User: The 8.4 kDa cro protein offers a site where acidic and basic side chains lie among small residues and exposed backbone. How does an antibody Fv meet such mixed chemistry?

Target: MTSIAPPLPDASATTIEALIQDCGGVSVVARALKLSRQSVWEWLERGRLPWSELDGRTQYAPVLAGMQRELSLSVDDIRRIGLTI

Starting Fv: VH: EVQLQESGPSLVKPSQTLSLTCSVTGDSVSRGYWSWIRKFPGNKLEYMGYISSSGYAAYHPSLKSRISITRDTSKNQHYLQLSSVTTEDTATYYCANQPFEYWGEGTLVTVSA VL: DIVLTQSPATLSVTPGDSVSLSCRASQSVYDDLHWYQQKSHESPRLLIKYANQRLSGIPSRFSGSGSGTDFTLSINSVETEDFGMYFCQQVYFWPYTFGGGTKLEIK

Structure prediction before any mutation:
């Protein structure tokens, strides 16, 4: 009987949940960005970064890009998570 | 109130796949995060992994090559599969929600020839 | 992985005693630490979340304190129903890990 393993992460299909988990989880990300855990949970619920990141008022994506453990998404890729292109 | 219940075989032979079901009432598995934890003989607890509201699953690195956590939202269940088991996988298996407020009763699984 | 070291491994007390259980993390987990009780033949029961937030329905004799690497679960005036295992868990950095437990037993 063969093992059922999850699919390998696909950068084009990466979710905000997969990114945040690859960065170490909600709490470590919240600490790195000086945000509440609830703020990061809201991103997971919506499936995207906040509009402040998309319009340039915040720079969360560069921090997240540096926190990736196995993924290698670019800053632009991270900003596009959850957006229909 | 949320209730969780594990079900599955209590005896599994080495090299086989351990398959467990967690049945959830009082909440939907399509929301939140649903986890598997096991307790070895000697009272050591291991957080095995979870499945999220979007269907994303995360696994303990030591198990990543042989674990799968899935769900069926129409049955309101989530599942654990652990392949290539050995006697070291003998443990009581629990399902729980995050933030770990509700736990199932646990089911003892013995891996023995 | 973040290692949580609980001490003592066993704590023998008489009902009415006040006790403190220690959990020490190998690196800072800030306040992302939970405490559980597990009695014989039962599932774990969450007592304290995020270092010091007692869950609804948990008796006020239980309290949590600490942050960073050093955490304490205090039980003021232990009751006979309190005997069992106590585990800490960090939820700061994946993978989440548990301490080895402290057994609270009757003297």

Advisor: Structures and binding outcomes here are all computed, and none is measured. Numbering runs sequentially along each chain.

At the start, VH Y33, S52 and S54 hydrogen-bond to target E17, and VH Y50 to target Q21. VL D31 forms salt bridges with target R31 and R37, while VL D32 engages target S27 and R37. VL CDR-L3 lies across target G24, V28 and R69. Each trial modifies the parent, the best design so far.

User: What happens to predicted affinity with VH Y59->N/VL V91->M?

Advisor: Predicted affinity falls sharply. VH Y59 in CDR-H2 has no stable target contact, and VL V91 in CDR-L3 hydrogen-bonds to target S27 through its backbone. The variant cannot be placed reliably, and neither substitution can be singled out.

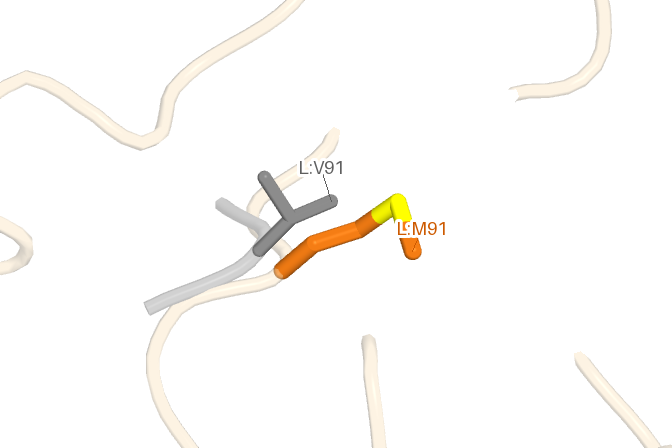
VL V91->M, with no target residue near enough to draw; close-ups show old side chains gray, new ones orange and target residues blue. Each close-up shows one of several predicted models, with close polar atoms joined by dashes; the text goes by what most predictions agree on, which may be fewer bonds.

User: Would VH Y56->F be expected to raise or lower binding?

Advisor: Raise it, the predictions suggest. Both rings rest against target E17, A18 and Q21, and VL W94 gains contact with target G24. The tyrosine hydroxyl makes no hydrogen bond to the target, so removing it may spare the cost of burying a polar group. This becomes the parent.

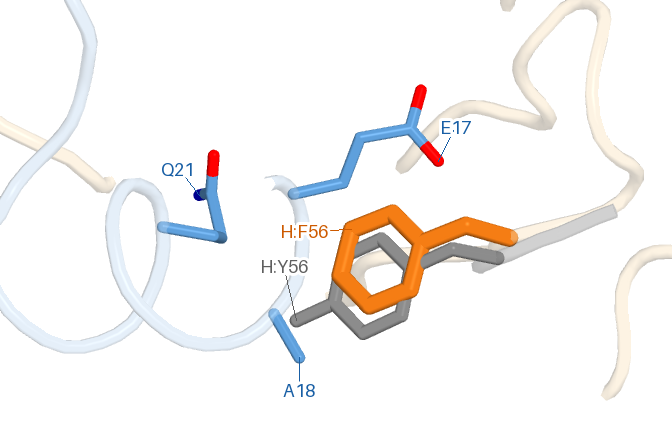
VH Y56->F with target E17, A18 and Q21.

User: Is VL F93->Y an upgrade or a downgrade?

Advisor: A predicted upgrade, and it carries forward. Either ring at this CDR-L3 position touches target G24, V28 and R69, so the contacts do not explain the gain.

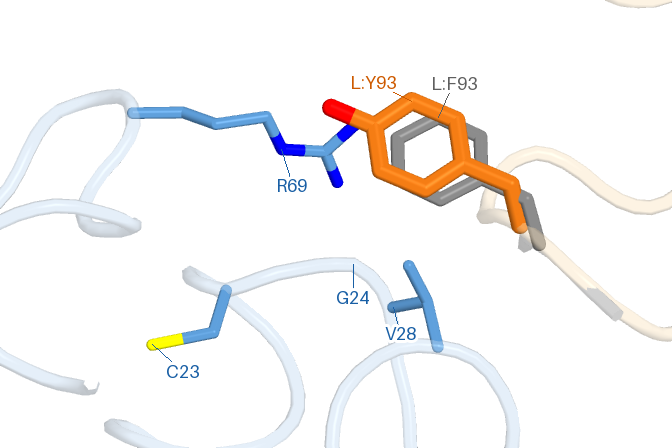
VL F93->Y with target G24, V28 and R69.

User: Is VH F56->D/VL D31->R predicted to give the target a stronger partner?

Advisor: No, a far weaker one in the model, with no dependable placement. The pair puts an acid near target E17 and a base near target R31 and R37, sacrificing a ring contact and salt bridges. Repulsion is plausible at either place.

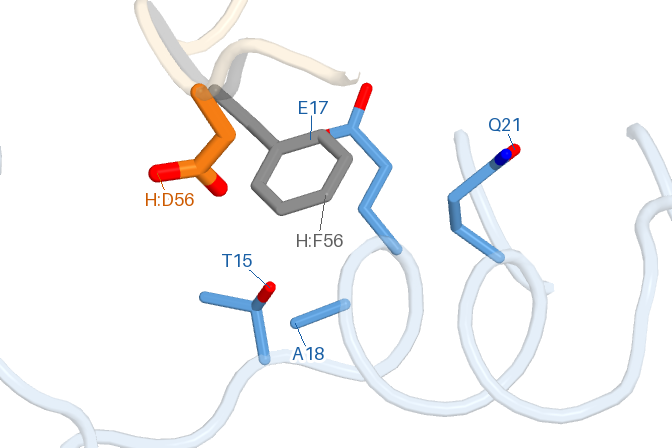
VH F56->D overlaid on the parent's pose, with target E17, A18 and Q21.

User: Would VH F56->Y beat the parent?

Advisor: Probably not; it is predicted to fall short. The ring still meets target E17, A18 and Q21, but the preference for phenylalanine persists with VL Y93 present, again suggesting an unhelpful hydroxyl.

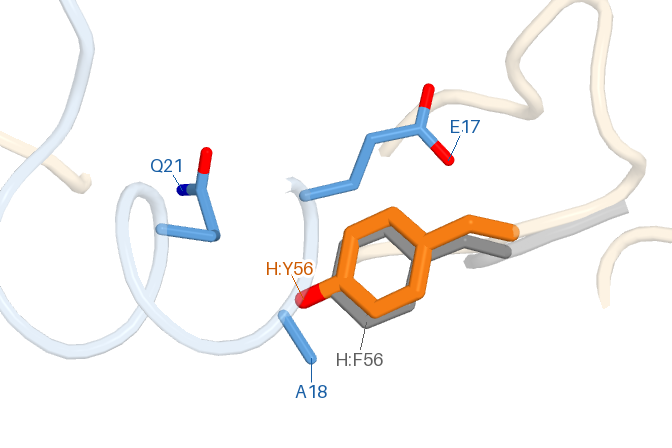
VH F56->Y with target E17, A18 and Q21.

User: How does modelled affinity respond to VL Y92->E?

Advisor: Computed affinity drops steeply. In the parent, VL Y92 lies against target S27, V28 and R31 and shares a backbone hydrogen bond with V28. Glutamate yields no reliable complex, so a possible attraction to target R31 apparently cannot replace the tyrosine's fit.

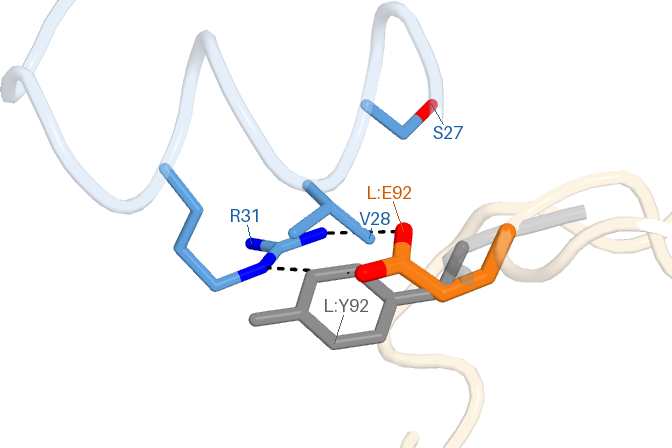
VL Y92->E with target S27, V28 and R31.

User: Is VL D32->Y/VL Y92->N predicted to raise or lower binding?

Advisor: It is predicted to lower it, and greatly. The pair removes the CDR-L1 carboxylate that holds target S27 and R37, along with the ring against target V28. The model finds no convincing arrangement, and this trial cannot separate the two effects.

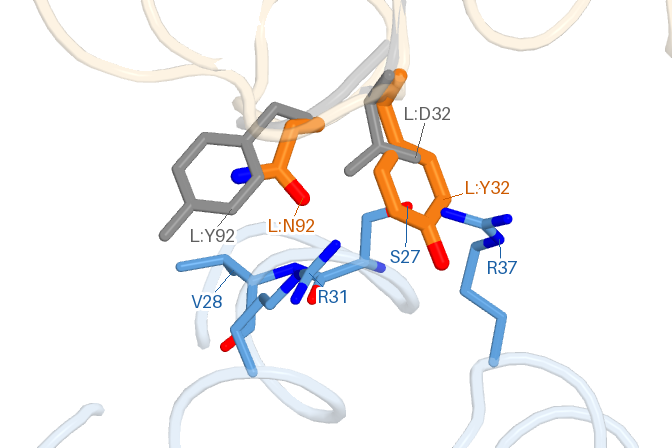
VL D32->Y/VL Y92->N overlaid on the parent's pose, with target S27, V28, R31 and R37.

User: Upgrade or downgrade for VL Y92->P?

Advisor: A large predicted downgrade, with no trustworthy pose. Proline lacks both the ring that covers target S27, V28 and R31 and a backbone NH. It may also bend the loop away from its hydrogen bond with V28.

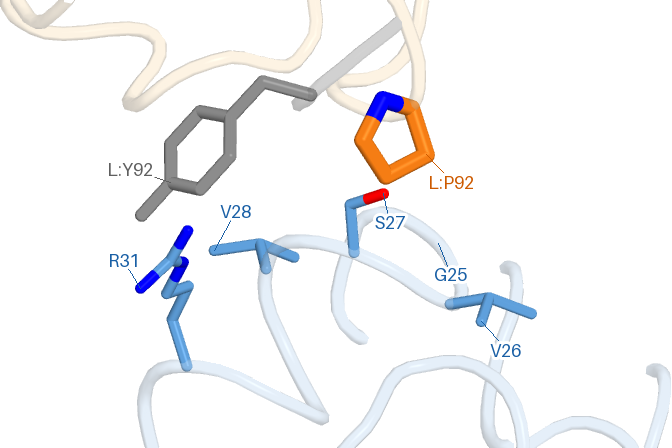
VL Y92->P overlaid on the parent's pose, with target S27, V28 and R31.

User: Is VL D31->L expected to make a stronger partner?

Advisor: No, a much weaker one by prediction. Aspartate pairs with target R31 and R37, whereas leucine holds no lasting contact. Their sizes are similar, which points to charge as the important property.

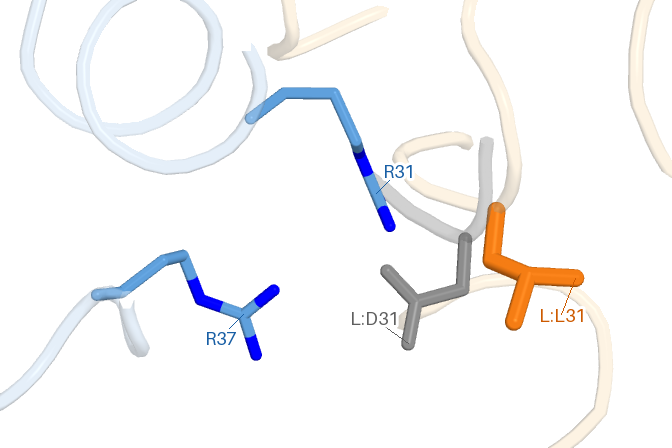
VL D31->L with target R31 and R37.

User: If VH E101->D/VL Y93->N were built, would it beat the parent?

Advisor: Most likely yes, by prediction, and both substitutions carry forward. VL N93 trades ring contacts with target G24, V28 and R69 for a hydrogen bond to R69, while VL V91 loses its bond to target S27. Neither acid at VH 101, in CDR-H3, steadily touches the target. The new bond could explain the gain, but neither substitution is tested alone.

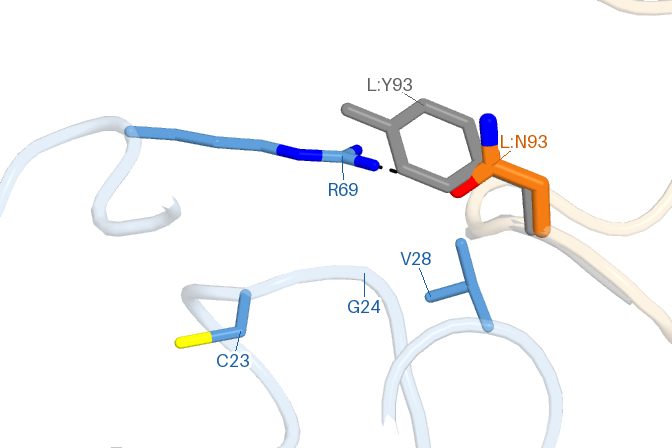
VL Y93->N with target G24, V28 and R69.

User: What does VL Y30->L do to computed affinity?

Advisor: Modelled affinity falls. Leucine still touches target R31, but neighbouring VL D31 loses its salt bridge to that arginine. A flat ring may hold the guanidinium group in position better than a branched chain does.

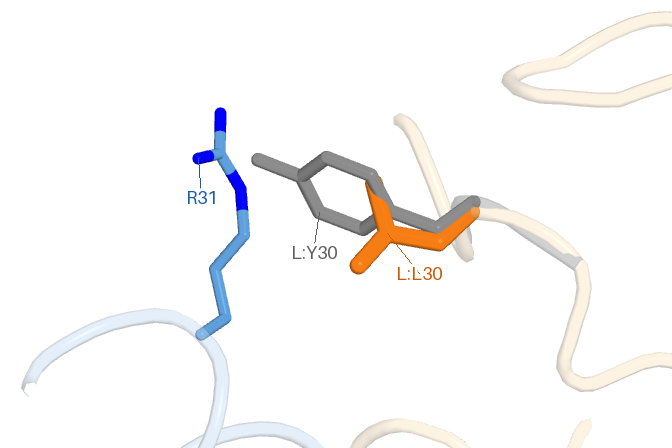
VL Y30->L with target R31.

User: Is VL Y30->D/VL N93->P expected to raise or lower binding?

Advisor: Lower it, by a wide margin in the predictions. The ring against target R31 and the amide bonded to target R69 both go, and the variant has no credible docking. Either change could be responsible.

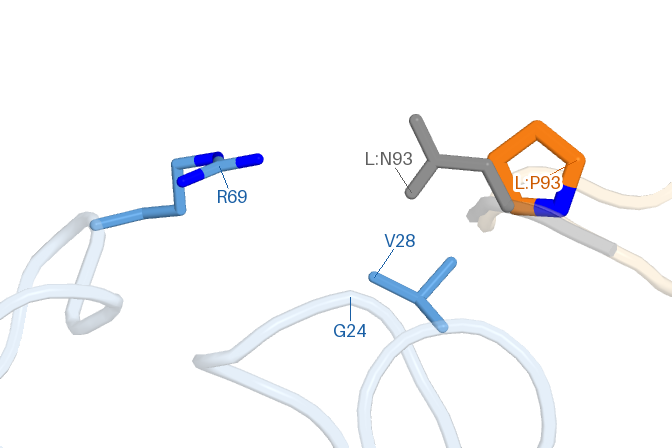
VL N93->P with target G24, V28 and R69.

User: Is VL W94->L an upgrade or a downgrade?

Advisor: A major downgrade in the predictions. Like tryptophan, leucine touches target Q21 and G24 and keeps backbone hydrogen bonds to G24 and R69. However, the pose shifts, and VH Y33 gains packing against target E17. The bulky indole may set how the Fv sits, though the contacts alone do not explain the loss.

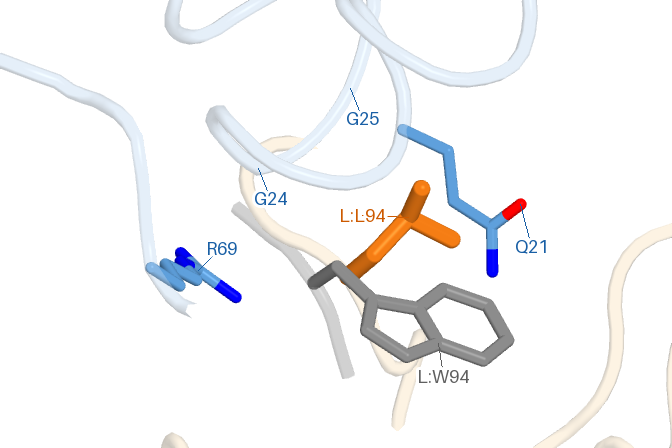
VL W94->L with target Q21, G24 and R69.

User: Does VL Y92->W give the target a stronger predicted partner?

Advisor: No, the computed partner is far weaker. Tryptophan still covers target S27, V28 and R31, but the backbone bond to V28 disappears. VL D31 also loses its bridge to target R31, and VL W94 its packing against target G24. The larger ring probably disturbs a fit that suits tyrosine closely.

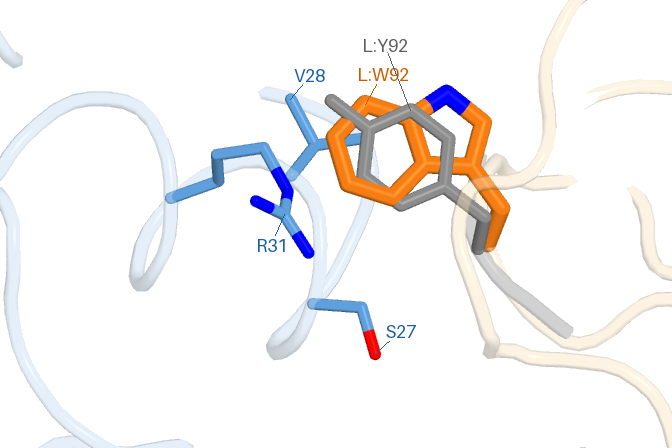
VL Y92->W with target S27, V28 and R31.

User: Would VL Y30->F beat the parent?

Advisor: Probably not; they are predicted to be about even, so the parent stays. Both rings lie against target R31. Together with the leucine result, this suggests that the ring matters and the hydroxyl is dispensable.

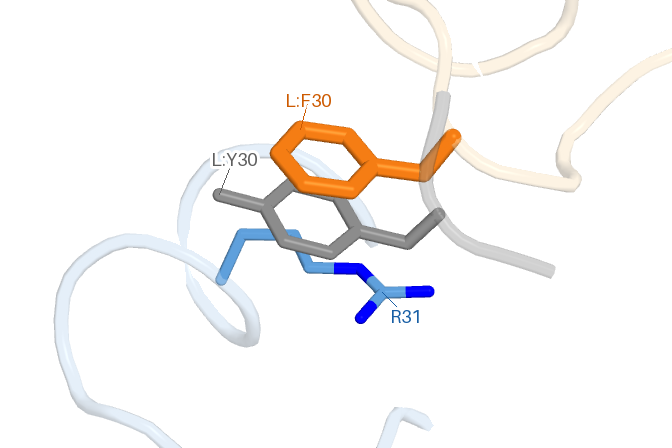
VL Y30->F with target R31.

User: What happens to modelled affinity with VH S52->D?

Advisor: Predicted affinity falls heavily, and the placement becomes unreliable. This CDR-H2 serine hydrogen-bonds to target E17. Aspartate replaces a donor with a negative charge, which probably repels the glutamate.

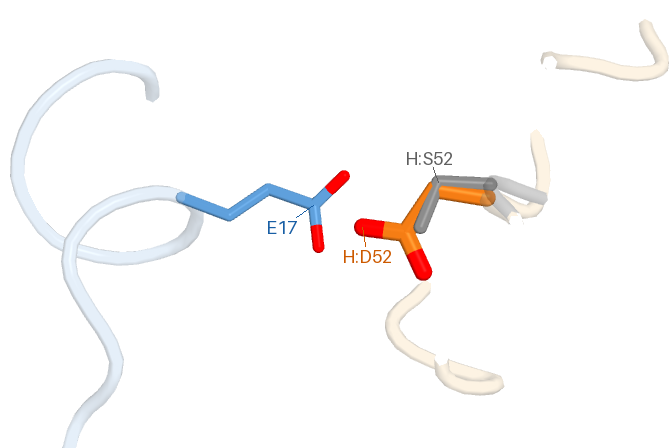
VH S52->D overlaid on the parent's pose, with target E17.

User: Would VL D32->Y alone be expected to raise or lower binding?

Advisor: Lower it substantially, the model suggests. Tyrosine touches target S27 and R37 but gives up aspartate's hydrogen bond and salt bridge. VL D31 also loses its bridges to target R31 and R37, so the added bulk seems to disrupt the whole charged cluster.

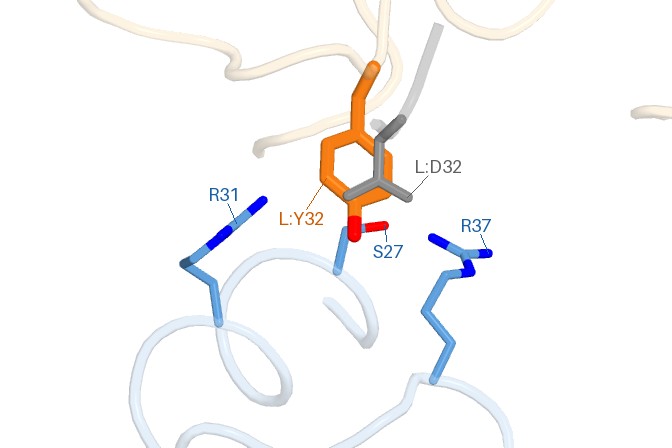
VL D32->Y with target S27, R31 and R37.

User: Which design comes out best overall?

Advisor: The one carrying VH Y56->F/VH E101->D/VL F93->N. It is predicted to bind far better than the start, with a confidently modelled interface.

Final Fv: VH: EVQLQESGPSLVKPSQTLSLTCSVTGDSVSRGYWSWIRKFPGNKLEYMGYISSSGFAAYHPSLKSRISITRDTSKNQHYLQLSSVTTEDTATYYCANQPFDYWGEGTLVTVSA VL: DIVLTQSPATLSVTPGDSVSLSCRASQSVYDDLHWYQQKSHESPRLLIKYANQRLSGIPSRFSGSGSGTDFTLSINSVETEDFGMYFCQQVYNWPYTFGGGTKLEIK

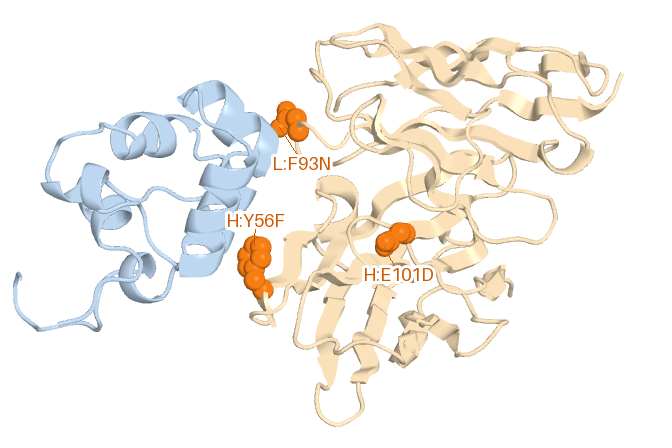
The final complex, with the target pale blue, the binder pale orange and side chains that differ from the start as orange spheres.

User: What does this target want from a binder?

Advisor: The predictions favor acids at VL 31 and 32 facing the target's R31 and R37 patch, with an aromatic ring at VL 30 against R31. In CDR-L3 they favor VL Y92 and W94, whose backbones bond to target V28 and G24 respectively. At VL 93, tyrosine outdoes phenylalanine, and the best design uses asparagine to bond with target R69, though that change comes paired with VH D101.

Around target E17, A18 and Q21, they favor phenylalanine at VH 56 and a neutral donor at VH 52. VH Y33, Y50 and S54 add hydrogen bonds, and VH K64 pairs with target E70, but these positions are untested.

The predictions argue against placing acids beside target E17, removing the CDR-L1 acids, or using leucine at VL 30 or 94. They also disfavor every replacement tried for VL Y92, even another aromatic.